# A nanobody against a lipocalin-like domain

The surface that this nanobody covers is built from β-strands, which present a mixture of hydrophobic and charged side chains, and from the loops that join them. It belongs to a lipocalin-like domain-containing protein from the FCB group of bacteria. All structures and binding outcomes described here are computed predictions, not measurements.

Target sequence, possibly a single domain of the protein: MKKFLLLALIVLGITYSNAQSLSVNEVFDVLTKWEGQWKNSAVFEESVWIRESVKTRGRTSSSLILSNNYLEININNGDNTSKHIICYDQNSKKFNRWEFKNDGANTFWIGEWNKKDKTMTWDFIDFSGNGIVGQIIESIASEEVINSEIIMKDKDGNTLLKINSTKIKI

Starting nanobody: QLQLVESGGGLVQAGGSMRLSCAASGSFGSSLMGWHRQAPGKQRELVAAIFYDKTSVDDSVKGRFTISRDNTKNTVYLQMNSLKVEDTAVYYCARLVFYDYGFDLYWGQGTQVTVSS

A model of the two together, with the target as the first chain:
């Protein structure tokens, strides 16, 4: 069994349709978990790119829009602001996430919900072609607490960056 | 779109000094900025990084290279002193922006540094 081949297929956005289809009500239940106003805090752990731990803070505002078919997220962490749009894609059976940033950049993520673990896993595609892999794991700890782990790795699997984040509902 | 433009490279004799600049086309705010290099036949490696008021440098250049930033000019600098032939590489500026739900990684086009003996 070649673990690296499986990881490469996932990183390239080639998906096996192993995800279970979600009903309209199930999608709504998932998306509403992020709804509301949140205080964010993050700890950037030591890694290849960051030699000393760094802490940051921000605010997140999320609401359902367009007849509850999309979750709109607005994030403000000081100098950096972004808008995110999330929906469920019935064909891929995955969540789509578009990010639009105040520097004009945009990114796209594919998400998979795990009902038993109450986690959303977002996978990033590195359009730069440098083989960078990004993953975000969001865990619903309670109605008022969401924990996130962000991991960035190089093409050889070395951890370049690790960030732990917590959102607390206001 | 945000652009990163490196400058200041060229030919220098061993023991010399050189300063590289990386100018951003817009504010880089509180993002992580770094310098990477790629020598012929080798993988690209991180040389130095700056995030808020924290700096780090690779052990191979500690004491010789210094990274700094000027937020009013949207520019990051790499001061390279006591240059050695093994410092010969293409040097790339990198910007990493983090959000709760993602990150952006930007690369410059690179500037050649050649250290002659």
């Amino acid at each position: 069994m070649k673990k690296f081949l499986l990881l490469a297929l996932i990183v390239l956005g080639i998906t096996y349709s192993n995800a279970q289809s979600l009903s309209v009500n199930e999608v709504f239940d998932v998306l509403t978990k992020w709804e509301g106003q949140w205080k964010n805090s993050a700890v950037f752990e030591e890694s290849v790119w960051i030699r000393e731990s760094v802490k940051t803070r921000g605010r997140t505002s999320s609401s359902l829009i367009l007849s509850n078919n999309y979750l709109e997220i607005n994030i403000n962490n000081g100098d950096n602001t972004s808008k995110h749009i999330i929906c469920y894609d019935q064909n891929s059976k995955k969540f789509n996430r578009w990010e639009f940033k105040n520097d004009g950049a945009n990114t796209f993520w594919i998400g998979e919900w795990n009902k038993k673990d109450k986690t959303m896993t977002w996978d990033f595609i590195d359009f730069s072609g440098n083989g960078i892999v990004g993953q975000i794991i969001e865990s619903i700890a309670s109605e008022e607490v969401i924990n996130s782990e962000i991991i960035m790795k190089d093409k050889d699997g070395n951890t370049l960056l690790k960030i732990n984040s917590t959102k607390i509902k206001i | 779109q945000l652009q990163l433009v490196e400058s200041g490279g060229g030919l220098v004799q061993a023991g010399g000094s050189m300063r590289l600049s990386c100018a951003a086309s817009g504010s880089f705010g509180s993002s992580l900025m770094g310098w990477h290099r790629q020598a012929p036949g080798k993988q690209r490696e991180l040389v130095a990084a700056i995030f808020y008021d924290k700096t780090s440098v690779d052990d191979s250049v500690k004491g010789r290279f210094t990274i700094s930033r000027d937020n009013t000019k949207n520019t990051v600098y790499l001061q390279m002193n006591s240059l050695k032939v093994e410092d010969t590489a293409v040097y790339y500026c990198a910007r990493l922006v983090f959000y709760d739900y993602g990150f952006d990684l930007y690369w410059g086009q690179g500037t050649q540094v050649t250290v002659s003996s």

Residues are numbered sequentially along each chain, not by an antibody scheme. Each design carries substitutions in the nanobody and is compared with its parent, the best design up to that point.

## 1. Leu32Ile

Leu32, in CDR1, rests against Trp49 and Ile50 of a target loop. Replacing it with isoleucine is predicted to be neutral, and the parent stays. Ile32 keeps target Ile50 but loses Trp49, while binder Asp58 gains a salt bridge to target Arg51, so gains and losses may offset each other.

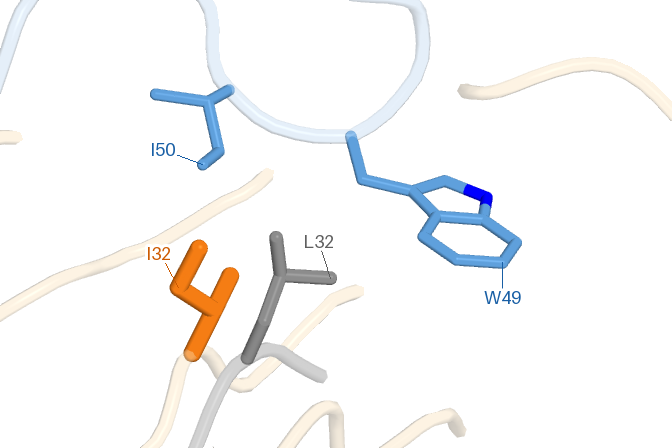
Leu32Ile, with the old side chain in gray, the new one in orange, and target Trp49 and Ile50 in blue. Dashes in these pictures mark polar contacts in a single prediction; some don't hold up in repeat predictions, and the text doesn't count them.

## 2. Ser30Gly

Ser30 of CDR1 hydrogen-bonds to target Asn80. With glycine here, the design ranks about level with the parent and is not kept. Its modelled placement is too uncertain for contacts to explain the result.

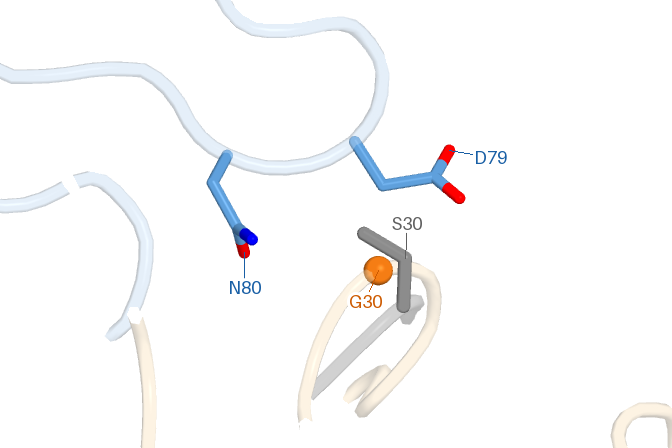
Ser30Gly beside target Asp79 and Asn80.

## 3. Asp104Ser

Asp104, in CDR3, forms a salt bridge with target Lys101 and touches Thr107. The serine design ranks better and becomes the parent. Ser104 holds target Lys101 through a hydrogen bond instead. A plausible reason for the gain is that it removes a negative charge close to target Asp103.

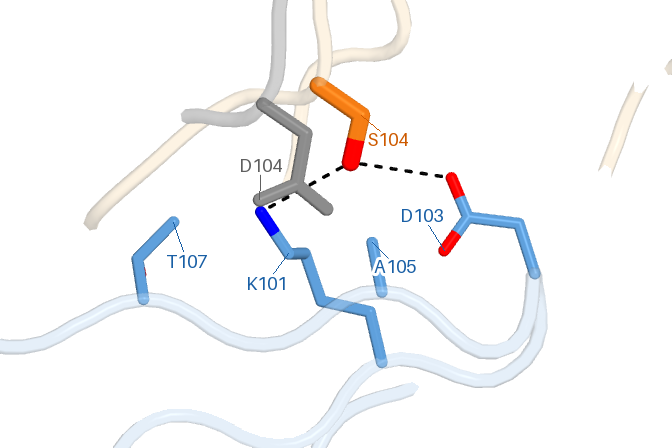
Asp104Ser with target Lys101, Asp103 and Thr107.

## 4. Phe98Leu

Phe98 of CDR3 lies against target Phe44 and Leu161, and its backbone hydrogen-bonds to Asn80. Leucine leaves the ranking essentially unchanged and is not adopted. It retains the Phe44 and Asn80 contacts while losing Leu161, which suggests that an aromatic ring is dispensable here.

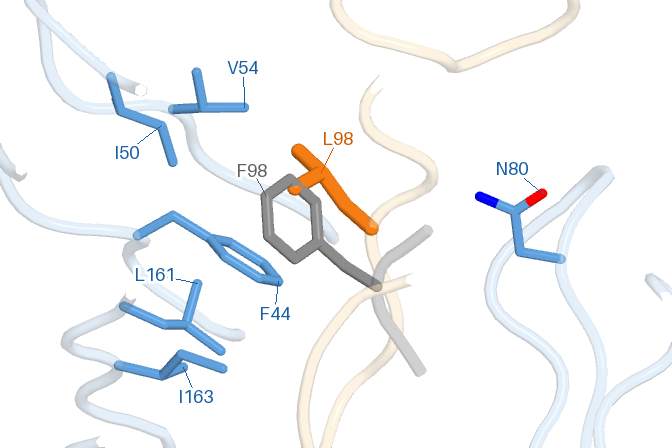
Phe98Leu among target Phe44, Asn80 and Leu161.

## 5. Ser56Thr, Leu96Ile, Val97Pro and Asp100Glu

Ser56 of CDR2 touches target Arg51. In CDR3, Leu96 contacts target Trp49 and Leu161, Val97 grazes target Asn80 and Asp103, and Asp100 hydrogen-bonds to target Asn40 and Asn77. Together the substitutions are predicted to be highly beneficial, and all four are carried forward.

Binder Thr56 now hydrogen-bonds to the target backbone at Trp49 and Arg51. Glu100, one methylene longer than aspartate, keeps target Asn40, meets Ile75 and forms a salt bridge with Lys167. Ile96 retains only Trp49, and Pro97 remains peripheral, though it may stiffen CDR3. The new polar contacts could explain the gain, but no single substitution can be credited.

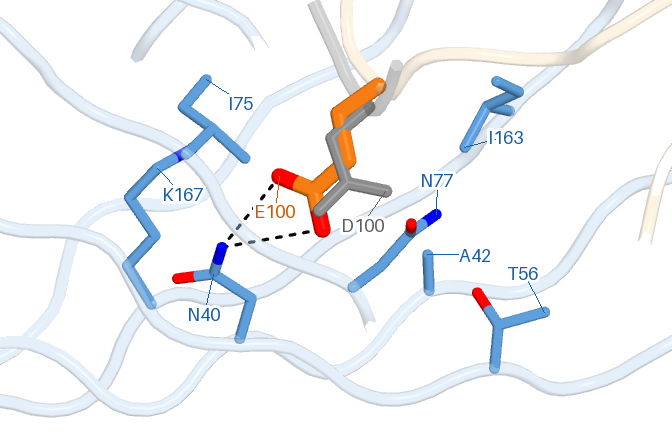
Asp100Glu with target Asn40, Ile75, Asn77 and Lys167.

## 6. Pro97Ser, Tyr99Gln, Glu100Tyr and Phe103Ile

Within CDR3, Pro97 makes little contact, Tyr99 spreads across target Asn80, Thr81 and Lys101 to Asp103, and Glu100 pairs with target Lys167. Phe103 sits among target Trp49, Met152, Leu160 and Leu161. Changing all four gives a design that ranks far worse.

Ser97 gains hydrogen bonds, but Gln99 loses the one to target Asn102, Tyr100 cannot form the salt bridge, and Ile103 reaches only target Met152 and Leu161. Any of these losses may contribute.

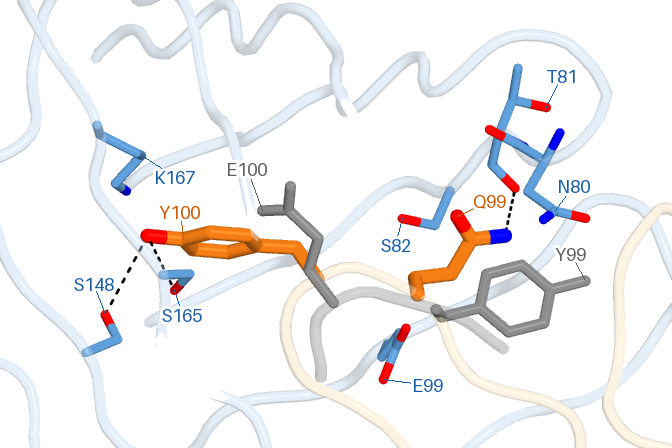
Glu100Tyr and Tyr99Gln with target Asn80, Ser82, Ser165 and Lys167.

## 7. Phe98Leu

In the current parent, Phe98 touches target Trp49 and Ile50 as well as Phe44 and Leu161. Leucine is again predicted to be neutral, so phenylalanine stays. Leu98 gives up Trp49 and Ile50 but keeps the other contacts, including the backbone bond to target Asn80, and these apparently suffice.

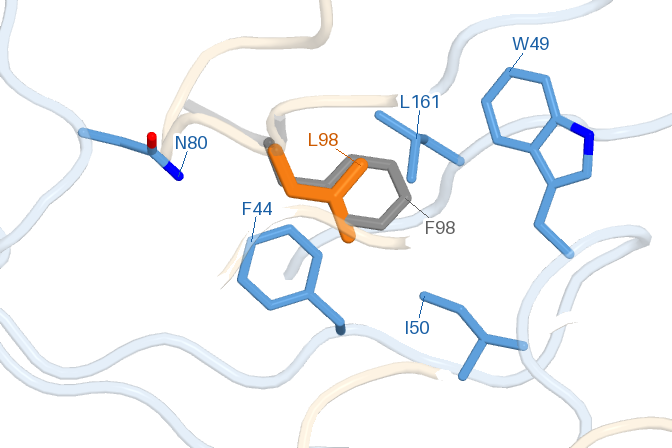
Phe98Leu with target Phe44, Trp49, Ile50 and Leu161.

## 8. Phe103Ala

Phe103 places its ring among target Trp49, Met152, Leu160 and Leu161, while its backbone bonds to Lys101. The alanine design is expected to be a much weaker binder. Ala103 only brushes the target and loses the backbone bond. A methyl group is probably too small to fill this hydrophobic site.

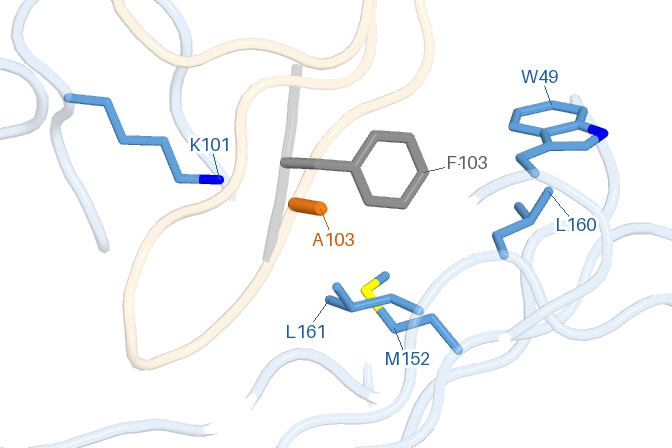
Phe103Ala amid target Trp49, Met152, Leu160 and Leu161.

## 9. Gly29Leu, Tyr52Pro, Phe98Arg and Tyr106His

Gly29 of CDR1 lies near target Asp79, and Tyr52 of CDR2 covers target Val54 and Thr56. In CDR3, Phe98 occupies the patch around target Phe44, and Tyr106 hydrogen-bonds to target Asp103. The combination is predicted to be strongly deleterious.

No reliable binding geometry emerges, so contacts cannot identify the cause. On general grounds, arginine in a hydrophobic patch and proline's constraint on the CDR2 backbone are both suspects.

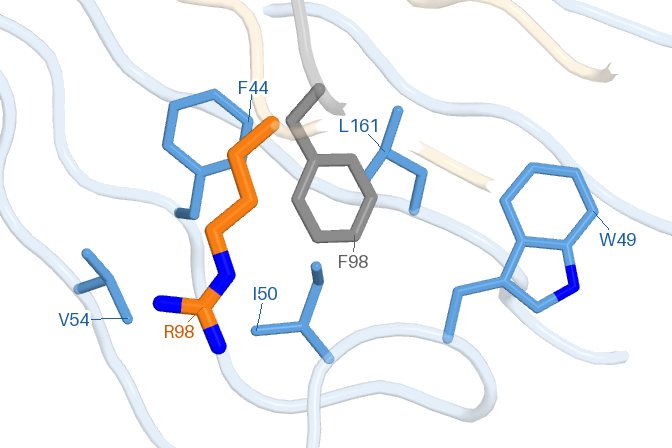
Phe98Arg with target Phe44, Trp49, Ile50 and Leu161.

## 10. Leu32Tyr, Phe98Val, Glu100Leu and Gly102Val

Leu32 and Phe98 both touch target Trp49 and Ile50, and Glu100 bonds to target Asn40 and Lys167. Gly102 of CDR3 skims target Ile150, Met152 and Leu161. This design ranks far below the parent.

Tyr32 adds a bond to the target Trp49 backbone, and Val102 meets target His84 and Glu99. However, Val98 loses target Trp49, Ile50 and Leu161, and Leu100 forfeits the polar bonds of glutamate. These losses may outweigh the gains, although the individual effects cannot be separated.

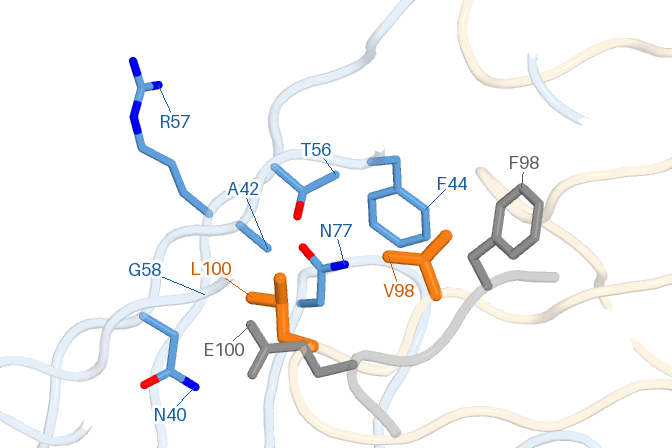
Glu100Leu and Phe98Val with target Asn40, Phe44, Thr56 and Asn77.

## 11. Gly102Thr

Gly102 has no side chain and only glancing contact around target Met152. Threonine is predicted to be deleterious. It gains hydrogen bonds to target Glu99 and Lys101 and touches Trp109, yet binder Thr56 and Val57 lose their hydrogen bonds to target Arg51. Making room for a side chain may disturb the fit elsewhere.

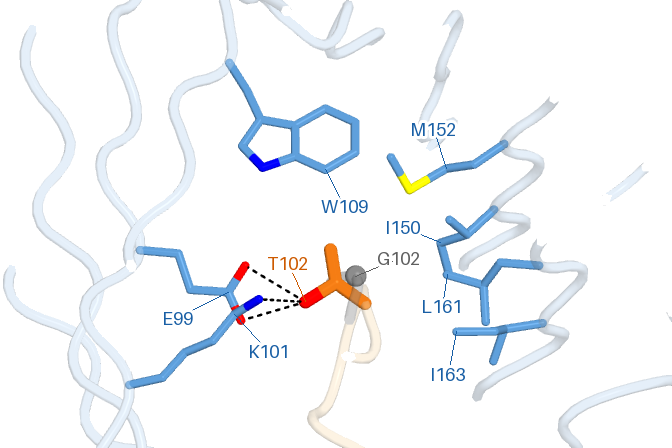
Gly102Thr with target Glu99, Lys101, Trp109 and Met152.

## 12. Phe98Met

Phe98 contacts target Phe44, Trp49, Ile50 and Leu161. With methionine, the design is expected to be a stronger binder, and it becomes the parent. Met98 keeps all of these but Ile50, along with the backbone bond to target Asn80. No new contact explains the gain; the flexible, unbranched chain may simply fit more comfortably than phenylalanine or leucine.

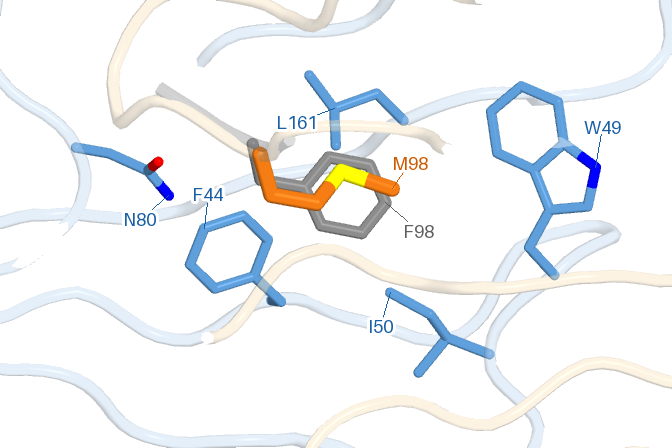
Phe98Met among target Phe44, Trp49, Ile50 and Leu161.

## 13. Tyr99Gly

Tyr99 lies across target Asn80, Thr81, Ser82, Lys101 and Asp103, and hydrogen-bonds to Asn102. The glycine design ranks worse. Gly99 makes only faint contact, and its neighbours Met98 and Glu100 lose their bonds to target Asn80 and Asn40, respectively. Tyrosine probably both covers this surface and steadies CDR3.

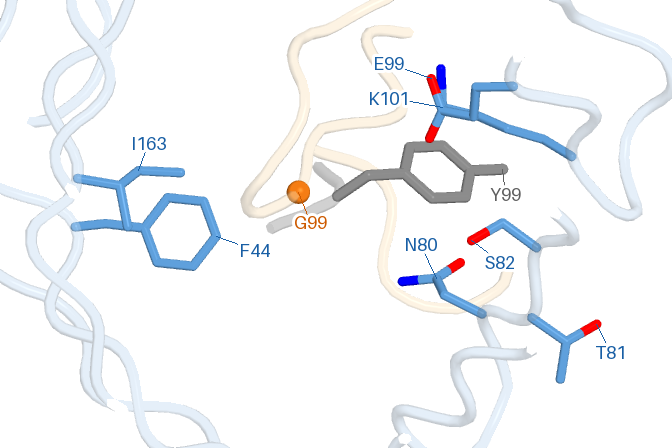
Tyr99Gly with target Asn80, Thr81, Ser82 and Lys101.

## 14. Ser104Arg

In this parent, Ser104 hydrogen-bonds to target Lys101 and Asp103. Arginine ranks far worse. It loses both bonds and rests on target Ala105, probably because it is too long for the site and shares the lysine's charge. Taken with design 3, this suggests a preference for a small, uncharged polar residue.

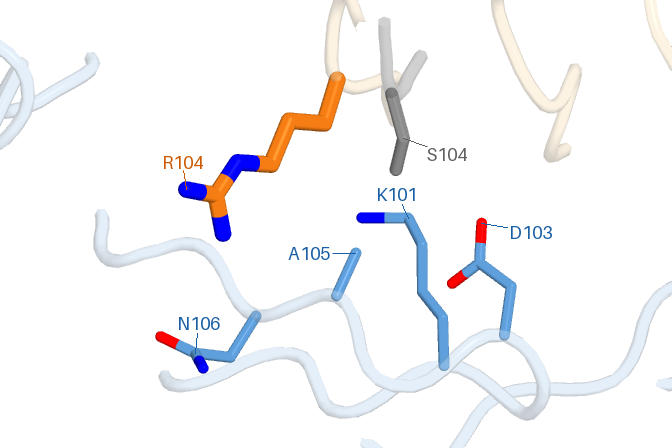
Ser104Arg beside target Lys101, Asp103 and Ala105.

## 15. Phe103Ala

With Met98 present, Phe103 still contacts target Trp49, Met152, Leu160 and Leu161. Truncating it to alanine is once more predicted to be strongly deleterious. Ala103 scarcely reaches the target, and Met98 loses target Trp49, as Phe98 did in design 8. The ring may therefore support nearby packing as well as its own.

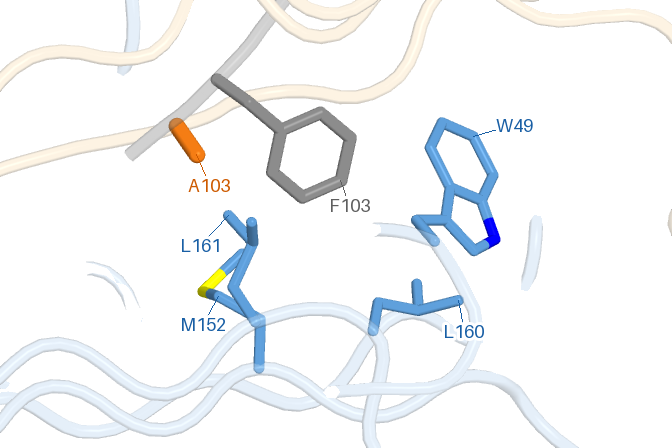
Phe103Ala with target Trp49, Met152, Leu160 and Leu161.

## 16. Ser30Gly, Tyr52Ile, Ile96Leu and Tyr106Arg

The Ser30 backbone bonds to target Asp79, Tyr52 covers target Val54 and Thr56, Ile96 touches target Trp49, and Tyr106 bonds to target Asp103. The substituted design is expected to be a weaker binder.

The nanobody shifts on the target. Gly30 bonds through its backbone to target Asp79 and Asn80, and Leu96 keeps Trp49, but neither Ile52 nor Arg106 finds a lasting contact. Loss of the tyrosines is a plausible cause, though neither is tested alone.

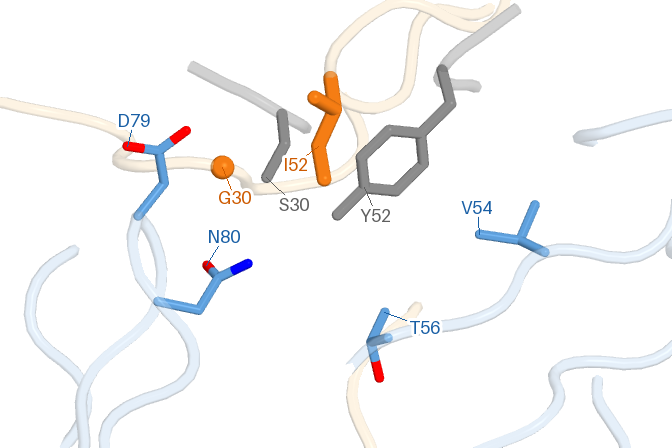
Ser30Gly and Tyr52Ile with target Val54, Thr56, Asp79 and Asn80.

## 17. Gly102Thr

In the Met98 parent, Gly102 still passes lightly by target Ile150, Met152 and Leu161. This time threonine ranks far worse. It again bonds to target Glu99 and Lys101, while binder Phe51 loses target Phe44 and Ile50. In both parents, local gains come with losses in CDR2, which suggests that glycine lets the nanobody seat more favorably.

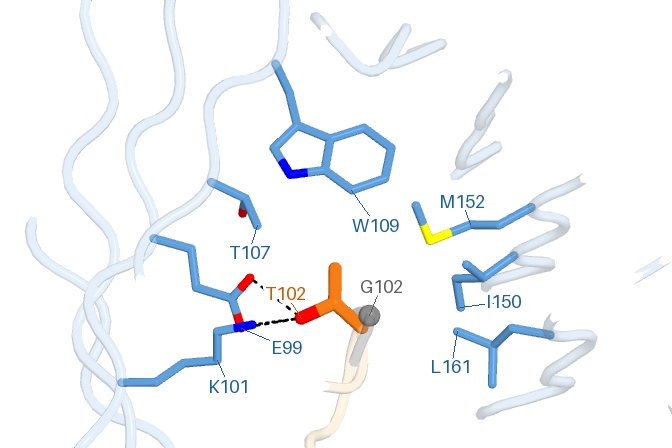
Gly102Thr among target Glu99, Lys101, Trp109 and Ile150.

## 18. Leu32Tyr

Leu32 rests on target Trp49 and Ile50. Tyrosine, now introduced alone, is expected to give a much weaker binder. Tyr32 keeps only Trp49, while binder Leu46 loses target Trp49 and binder Lys54 loses target Val54. Since isoleucine is tolerated in design 1, the larger, more polar ring is the likely difficulty.

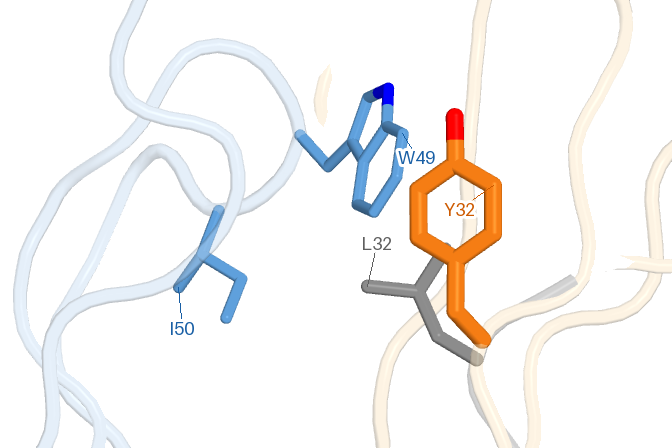
Leu32Tyr against target Trp49 and Ile50.

## The final design and what the target favors

Design 12 is the best overall. It carries Ser56Thr, Leu96Ile, Val97Pro, Phe98Met, Asp100Glu and Asp104Ser, ranks far better than the starting nanobody, and has a confidently predicted interface.

Final sequence: QLQLVESGGGLVQAGGSMRLSCAASGSFGSSLMGWHRQAPGKQRELVAAIFYDKTTVDDSVKGRFTISRDNTKNTVYLQMNSLKVEDTAVYYCARIPMYEYGFSLYWGQGTQVTVSS

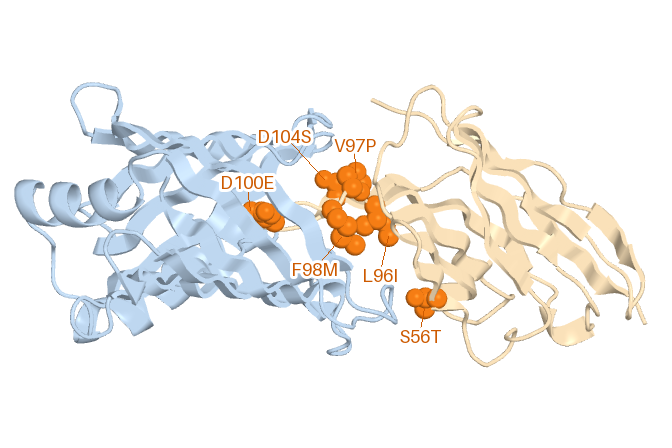
The final complex, with the target in pale blue, the nanobody in pale orange, and side chains that differ from the start as orange spheres.

The predictions favor an interface carried mainly by CDR3, with hydrophobic side chains gathered around target Trp49. On the binder, this means phenylalanine at 103, a nonpolar residue at 98 (methionine is the best tried), and leucine or isoleucine at 32. Binder Phe51 and Tyr101 also make broad contact, but neither is varied.

On the polar surface, the predictions favor binder Tyr99 and a small hydrogen-bonding residue at 104, facing target Lys101 and Asp103. Binder Thr56, which bonds to the target loop backbone, and Glu100 are favored as part of a group with Ile96 and Pro97. In the final model Glu100 bonds to target Asn40, without the earlier salt bridge.

The predictions disfavor stripping the side chain from binder position 99 or 103, and placing tyrosine at 32, arginine at 104 or threonine in place of Gly102. Combined substitutions also argue, less directly, for keeping Tyr52 and Tyr106. As position 102 illustrates, extra hydrogen bonds need not improve predicted binding when contacts elsewhere are lost.